Fitting a nanobody to an acidic patch on a bacterial iron enzyme

How do you hold on to a surface that mixes negative charge with greasy side chains? Our site, on a bacterial protein of the iron-containing redox enzyme family, is made of glutamate-rich helices and neighbouring loops. A binder has to cover the nonpolar parts while leaving the polar groups with either water or a partner.

The target sequence is: MTRIELQYKLVLSRKGENMALTEVFMTADELAKMTPEEFVDQIRHECMKPGRGMHNHPFVTGLEAGTITIPQLQLFTEQFYLHISKMLPWIGAIYVRCPHEEVRTALVKNLAEECTGYETQTDAHPELLLQFAQALGSDTDAIKASEQRPAGRRVTDYFEFMGLCREWYVPLSAIGIGLESFVPETFTRMVAAFKDNYGMSDEDVIFWTMHILADQDHGDEGIEMVENYAITGEARKAVFDGTVETSRLFHDLWMIYEQA

The starting nanobody is: EVQLQESGGGLVQAGGSLRLSCAASGSDISTYIAGWYRQAPGKQREVVAVIYTDGSTNYVDSVKGRFTISRDNAKNTVYLQMNSLKPEDTAVYYCNVRKLFNRKDEEWGKGTLVTVSS

Predicted structure:
């Protein structure tokens, strides 16, 4: 074993579960040969690797272990609120660009729920996250006035890039497959940890519990959109690359808690 | 309950043309996404062409420019016009209809064989 190989293995072993171990590259031709189910499974497989998405994220395992401090949880919540607030207009922009009525109907239902809580008879979803922040002892006016940290800004900038430079189904796949399809499992674990290790009530965690149900549907919808609309190798390449990169950037957003 | 019946398959020489039909009964499929799929012996079923409720279409790269999917809502029928056929187009062709976000409304036809000889 060379010195370079040994150093590489040592770097990988220091933070194995929360490090990006490899970049992934797949050609349009390779992706085109998959069934729709194989293609979506390949995307989800990549998003489950260390350093990507929310699946087994160090923040989640830290919550379960009780090692996340209140200041860390407060910073996480602040920066996640800023992310959510900046993402809602981009869902609207996707609606404008999508030519298909049945997809536009699903997008408007999603956006209306996120912005108003109408279907679920709750407050707007960003407001539910501020209620969680208030239960943590955060100053919610200070959160609204806070500045997005670089990891969060990179997610926002990437969605702006996809919204301007990619087909409408690319950012939708990034949200629906890359993120929302993992929410039911991940938020279920987080809610249990909030209650068991942080003494939070059902009312305190409504943001999380409400998304377990909503994002089960949204994740399934994202999968179906990809299966029906991204059928060429070129479309699949764009979806694959955009979704995997979003999952990596989102992982870094959730790592912000360490900066507290 | 929607039932689908494909027709129009057969034997054709390379470079030739065929038109497949998929007649639907039981319900109006004008609000369904419709598609043609194919399965060659020993391979998985693959998408060929899709027509959406707004009339827009999408094609797999290997058939783009050669195949045309269309529908006639008055006849409750979906078509696949196949031109410039190649031996690698040989497969059983299946019609599919589904409503987006409701897989329980998905239906498949029984298939029609297309054989393209060199």
């Amino acid at each position: 074993m060379t010195r370079i190989e040994l150093q590489y293995k040592l770097v990988l072993s220091r933070k194995g579960e929360n490090m990006a171990l490899t970049e992934v590259f797949m050609t349009a031709d390779e992706l085109a040969k998959m069934t729709p189910e194989e293609f979506v499974d390949q995307i989800r497989h990549e998003c489950m690797k260390p350093g990507r998405g929310m699946h087994n994220h160090p923040f989640v395992t830290g919550l379960e272990a009780g090692t996340i401090t209140i200041p860390q949880l407060q910073l996480f919540t602040e920066q996640f609120y800023l992310h959510i607030s900046k993402m809602l207009p981009w869902i609207g922009a996707i609606y404008v660009r999508c030519p298909h009525e049945e997809v536009r109907t699903a997008l408007v239902k999603n956006l209306a729920e996120e912005c108003t809580g109408y279907e679920t008879q709750t407050d707007a979803h960003p407001e539910l996250l501020l209620q969680f922040a208030q239960a943590l002892g955060s100053d919610t006016d200070a959160i609204k006035a806070s500045e997005q940290r670089p990891a969060g800004r990179r997610v926002t900038d990437y969605f702006e890039f996809m919204g301007l430079c990619r087909e409408w189904y690319v950012p939708l796949s990034a949200i629906g497959i890359g993120l929302e399809s993992f929410v039911p499992e991940t938020f279920t674990r987080m809610v249990a940890a909030f209650k068991d290790n942080y003494g939070m009530s059902d009312e305190d965690v409504i943001f999380w519990t409400m998304h377990i149900l909503a994002d089960q549907d949204h994740g399934d919808e994202g999968i179906e959109m990809v299966e029906n609309y991204a059928i060429t190798g070129e479309a699949r390449k764009a979806v694959f690359d955009g979704t995997v990169e979003t999952s990596r950037l989102f992982h870094d957003l959730w790592m912000i808690y360490e900066q507290a | 309950e929607v039932q689908l019946q494909e027709s129009g398959g057969g034997l054709v020489q390379a470079g030739g043309s065929l038109r497949l039909s998929c007649a639907a009964s039981g319900s109006d499929i004008s609000t369904y996404i419709a598609g043609w799929y194919r399965q060659a012996p020993g391979k998985q079923r693959e998408v060929v062409a899709v027509i959406y409720t707004d009339g827009s279409t999408n094609y797999v790269d290997s058939v783009k420019g050669r195949f045309t999917i269309s529908r006639d809502n008055a006849k409750n029928t979906v078509y696949l016009q196949m031109n410039s056929l190649k031996p690698e187009d040989t497969a059983v062709y299946y019609c599919n209809v589904r409503k987006l976000f409701n897989r329980k409304d998905e239906e498949w036809g029984k298939g029609t064989l297309v054989t393209v000889s060199s």

Residues are numbered sequentially along each chain, with no antibody numbering scheme. All the structures here come from models, and all effects on binding are predictions from evaluating those modelled interfaces, not measurements.

At the outset, the binder's CDR2 loop lies against target His100, Glu102, Asn228, Tyr229 and Ile231. Its CDR3 loop reaches target Glu102, Ala106 and the helix running from Glu221 through Glu227. Each design changes the running best, initially this nanobody, and is compared with it.

We begin with p.Tyr52His in CDR2 and p.Leu100Met in CDR3, a pair expected to hurt badly. Binder Tyr52 normally rests against target His100, Asn228 and Tyr229 and hydrogen-bonds to the Asn228 backbone, while binder Leu100 touches target Glu102. Histidine has a shorter reach than tyrosine, and methionine is more flexible than leucine. The variant has no reliable placement on the target, and we cannot say which change is responsible.

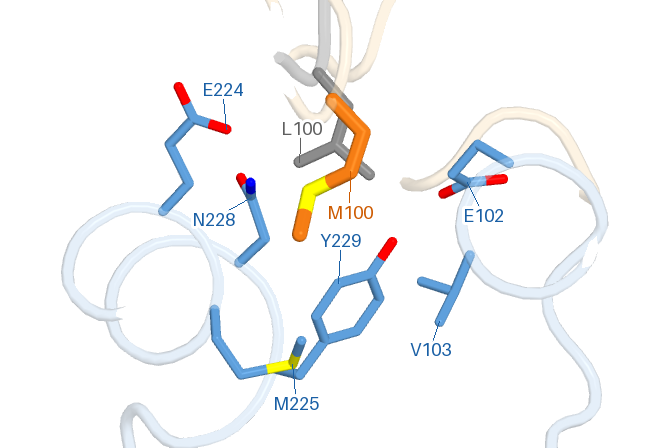
Binder p.Leu100Met near target Glu102, Val103 and Tyr229, with the old side chain gray, the new one orange and target residues blue. Here and below, any dashes link polar atoms that lie close in one sampled model; the text counts only contacts that most of the models share.

Next is p.Thr53Pro in CDR2, which is expected to help. The threonine's hydrogen bond to target Glu102 gives way to close contact from the proline ring. Elsewhere, binder Ile33 meets target Asn228, and binder Gln44 leaves target Thr35. Proline restricts the backbone, so it may steady the loop in a shape that suits the site. This design becomes the running best.

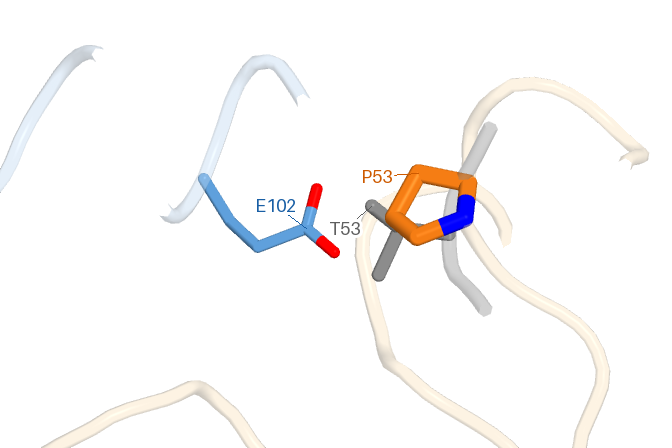
Binder p.Thr53Pro beside target Glu102.

At the same position, p.Pro53Lys is expected to hurt. The lysine trades contact with target Glu102 for a salt bridge to Glu101. Binder Leu100 gains target Glu224 but loses Val103, binder Asp61 leaves target Thr232, and binder Arg98 loses the salt bridge it makes to target Glu227 in the running best. A new, flexible ion pair apparently cannot repay the disturbance, so proline stays.

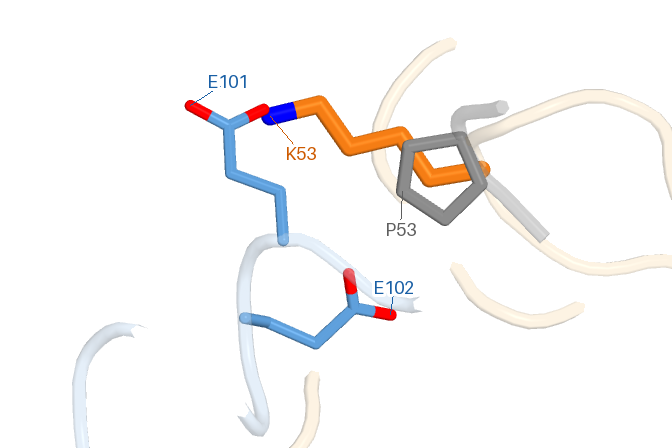
Binder p.Pro53Lys with target Glu101 and Glu102.

Combining p.Val50Thr and p.Asp54Val in CDR2 with p.Arg98Asn in CDR3 is expected to hurt severely. In the running best, binder Val50 only grazes target Asn228 and Ile231, and binder Asp54 is just within reach of target Pro99 and His100. Neutral asparagine cannot replace the Arg98 salt bridge to target Glu227. That is a plausible cost, but with no dependable model of the complex, the blame remains shared.

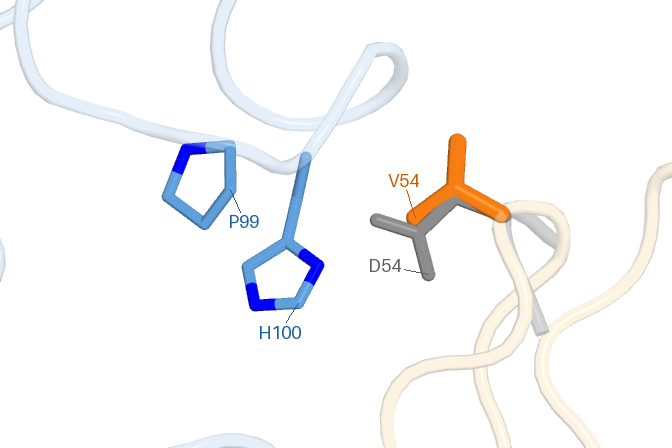
Binder p.Asp54Val laid onto the earlier design's pose, near target Pro99 and His100.

With p.Arg98Val and p.Leu100Ile, both in CDR3, we again have changes expected to hurt. Valine gives up target Glu227 and merely brushes Asn228. Binder Leu100, which lies against target Glu102, Val103 and Tyr229 in the running best, keeps Tyr229 as isoleucine but otherwise shifts to Glu224. Binder Phe101 loses its side-chain contact with Glu224, and binder Arg103 its salt bridge there. Fresh contacts from binder Ile33 and Gln44 seem not to compensate.

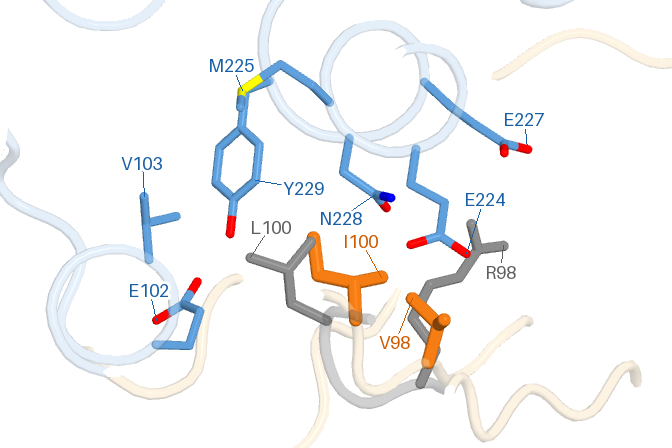
Binder p.Leu100Ile and p.Arg98Val among target Glu102, Val103, Glu224, Glu227, Asn228 and Tyr229.

Now take p.Tyr52Val alone. It is expected to hurt greatly, and the complex can no longer be modelled with confidence. Valine has neither the broad ring that lies against target His100, Asn228 and Tyr229 nor a group to hydrogen-bond with the Asn228 backbone. Because nothing else changes, we can infer that this tyrosine is an anchor.

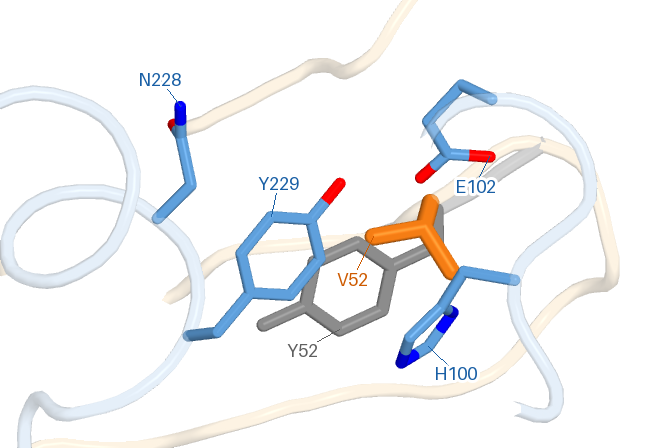
Binder p.Tyr52Val laid onto the earlier design's pose, with target His100, Asn228 and Tyr229.

The design carrying p.Tyr59Thr, p.Arg98Leu and p.Phe101Ile is expected to hurt binding heavily. Binder Tyr59, in CDR2, has only marginal contact with target Ile231 and Thr232. Binder Phe101, however, spans target Ala106, Glu221, Glu224 and Met225, a surface that isoleucine would probably cover less well. Leucine at 98 also removes the charge facing target Glu227. No convincing binding arrangement emerges, and the effects cannot be separated.

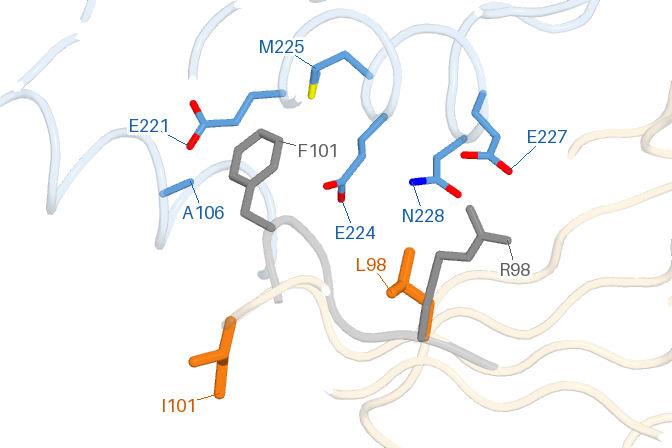
Binder p.Phe101Ile and p.Arg98Leu laid onto the earlier design's pose, near target Ala106, Glu221, Glu224, Met225 and Glu227.

Together in CDR3, p.Arg98Trp and p.Arg103Asn are expected to hurt a great deal. These binder arginines pair with target Glu227 and Glu224, respectively, and both replacements are neutral. The model finds no trustworthy placement, perhaps because the loop now offers so little positive charge to an acidic helix.

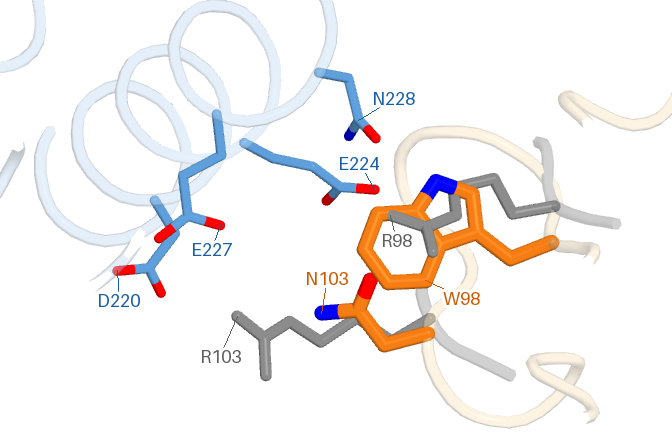
Binder p.Arg98Trp and p.Arg103Asn near target Glu224 and Glu227.

What about p.Tyr52Phe, p.Asn58Gly and p.Asn102Thr? This set is expected to hurt sharply, leaving the binding geometry uncertain. Phenylalanine keeps the ring but lacks the hydroxyl that can bond to the target's Asn228 backbone. Glycine removes a CDR2 side chain that hydrogen-bonds to the target's Tyr229 backbone and touches Ile231. Binder Asn102, in CDR3, only skims target Glu224. The lost backbone bonds are reasonable suspects, though neither is tested alone.

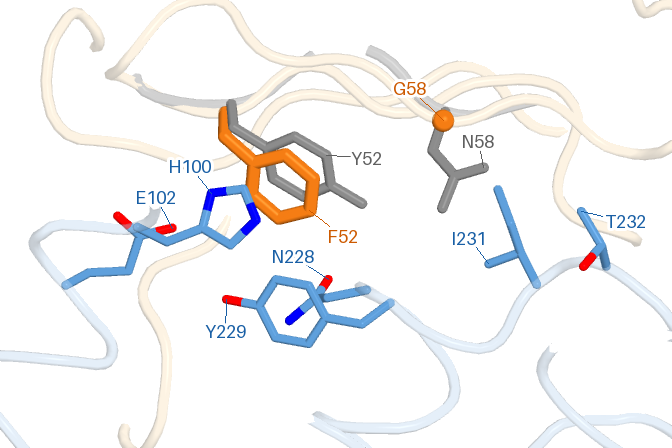
Binder p.Tyr52Phe and p.Asn58Gly with target His100, Asn228, Tyr229 and Ile231.

On its own, p.Arg98Ile is expected to hurt substantially. The salt bridge and close contact with target Glu227 disappear, and isoleucine hardly reaches Asn228. Binder Leu100 also loses target Val103, and binder Asp61 loses target Thr232. Gains at binder Ile33, Val50 and Asp54 do not rescue the design, which suggests that position 98 needs a long, positive side chain. The contacts do not explain why the earlier design with valine here suffers less.

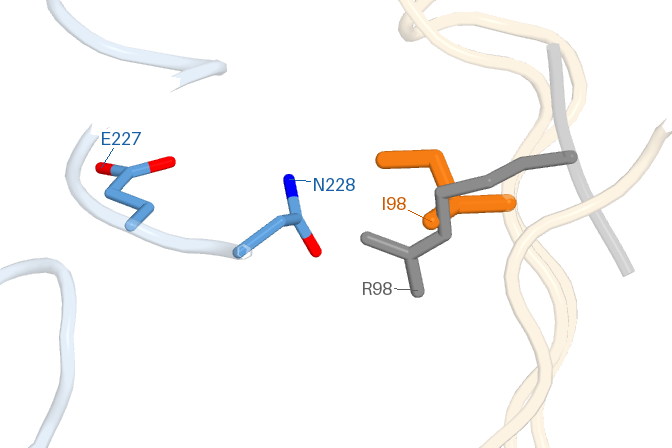
Binder p.Arg98Ile facing target Glu227 and Asn228.

The pairing of p.Asp54Asn in CDR2 with p.Asp105Ala in CDR3 is expected to help. Where the aspartate at 54 makes only slight contact, asparagine hydrogen-bonds to the backbone of target Pro99; its amide can donate such a bond, which a carboxylate cannot. Position 105 has no lasting target contact before or after. Both changes remove negative charge near an acidic protein, so either may contribute. We carry both into the running best.

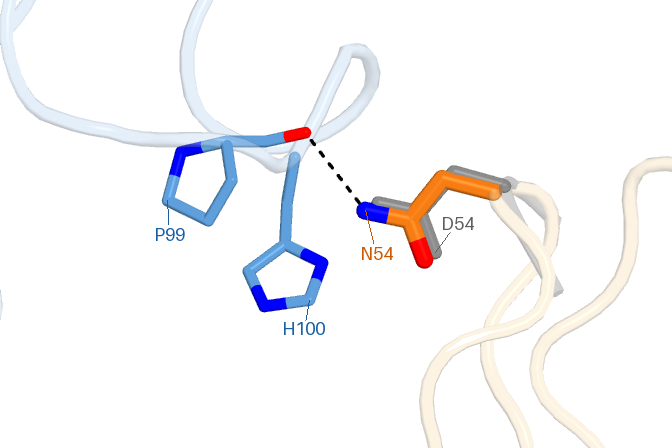
Binder p.Asp54Asn beside target Pro99 and His100.

Then comes p.Leu100Gly, expected to hurt by a wide margin. The leucine now sits among target Glu102, Val103, Met225 and Tyr229, whereas glycine offers just a backbone hydrogen bond to Asn228. Binder Pro53 loses target Glu102, and binder Phe101 moves toward target Val103, giving up Ala106 and its backbone bond to Glu224. The leucine probably both fills this space and holds its neighbours in place.

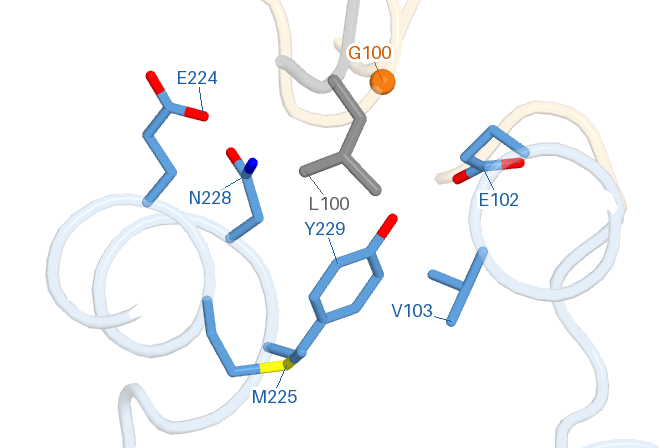
Binder p.Leu100Gly among target Glu102, Val103, Met225, Asn228 and Tyr229.

A design with p.Tyr52Asn, p.Ser56Thr and p.Arg103Lys is expected to hurt binding profoundly, and yields no credible docked structure. Binder Ser56, in CDR2, scarcely contacts target His100, and lysine at 103 preserves the charge that pairs with target Glu224. Asparagine cannot reproduce the tyrosine's ring or reach. That loss is the likeliest cause, given the valine result, although it is not isolated here.

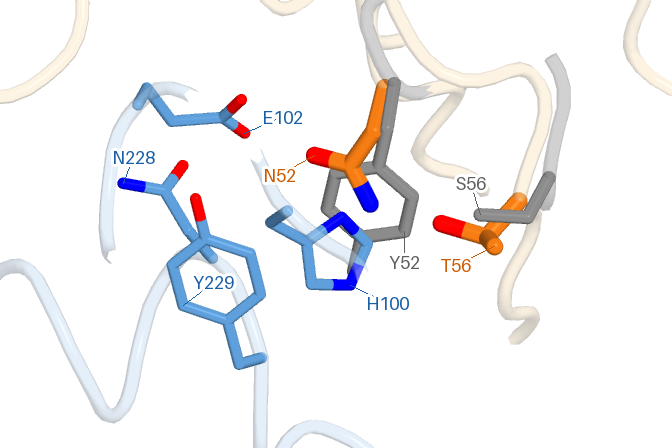
Binder p.Tyr52Asn and p.Ser56Thr laid onto the earlier design's pose, near target His100, Asn228 and Tyr229.

The CDR2 change p.Gly55Ser is expected neither to help nor to hurt appreciably. Neither residue keeps up contact with the target, and the loop seems to tolerate a small side chain. The running best retains glycine.

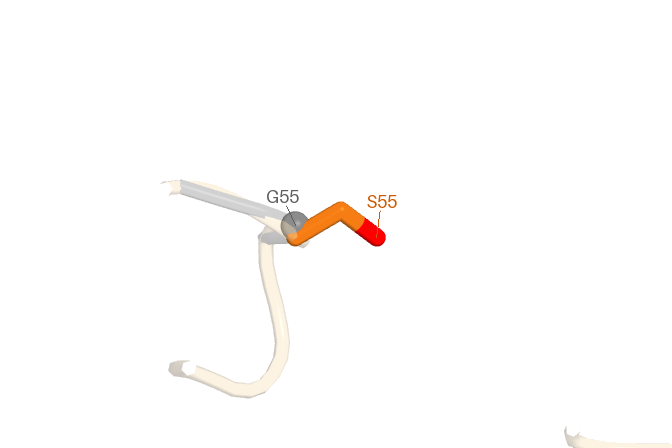
Binder p.Gly55Ser, with no target residue close enough to be drawn.

Making p.Val50Leu, p.Arg98Lys and p.Asn102Asp together is expected to help. The longer leucine settles against target Asn228 and Ile231, which valine only grazes, and binder Val60 also meets Ile231. Lysine keeps the salt bridge to target Glu227 while touching and hydrogen-bonding to Asn228. Aspartate at 102 remains peripheral to target Glu224. Fuller packing and the added bond could explain the gain, but no single change can claim it. All three are kept.

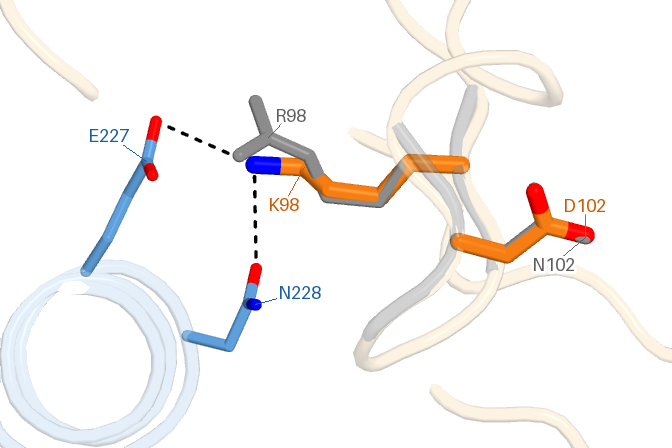
Binder p.Arg98Lys and p.Asn102Asp with target Glu227 and Asn228.

That design is the overall best. It carries p.Val50Leu, p.Thr53Pro, p.Asp54Asn, p.Arg98Lys, p.Asn102Asp and p.Asp105Ala. Its interface is modelled with confidence, and it is predicted to bind far better than the starting nanobody.

Its sequence is: EVQLQESGGGLVQAGGSLRLSCAASGSDISTYIAGWYRQAPGKQREVVALIYPNGSTNYVDSVKGRFTISRDNAKNTVYLQMNSLKPEDTAVYYCNVKKLFDRKAEEWGKGTLVTVSS

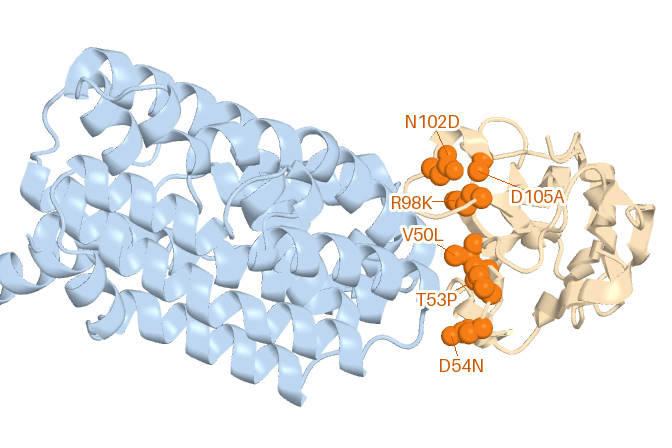
The final complex, with the target pale blue, the binder pale orange and side chains that differ from the start as orange spheres.

So what does this target want? The predictions favor an interface built around target Asn228 and Tyr229. On the binder, that means tyrosine at 52, with its ring and hydroxyl, leucine at 100 to reach target Val103 and Tyr229, and a long, positive residue at 98 facing target Glu227. They also favor proline at 53, against target Glu102.

With less certainty, since these positions change only in combination, they favor phenylalanine at 101 across target Ala106 and Met225, leucine at 50 against target Ile231, and asparagines at 54 and 58 bonding to the target backbone. The models argue against shrinking binder residues 52 or 100, neutralizing 98, or adding a salt bridge at the expense of the surrounding fit.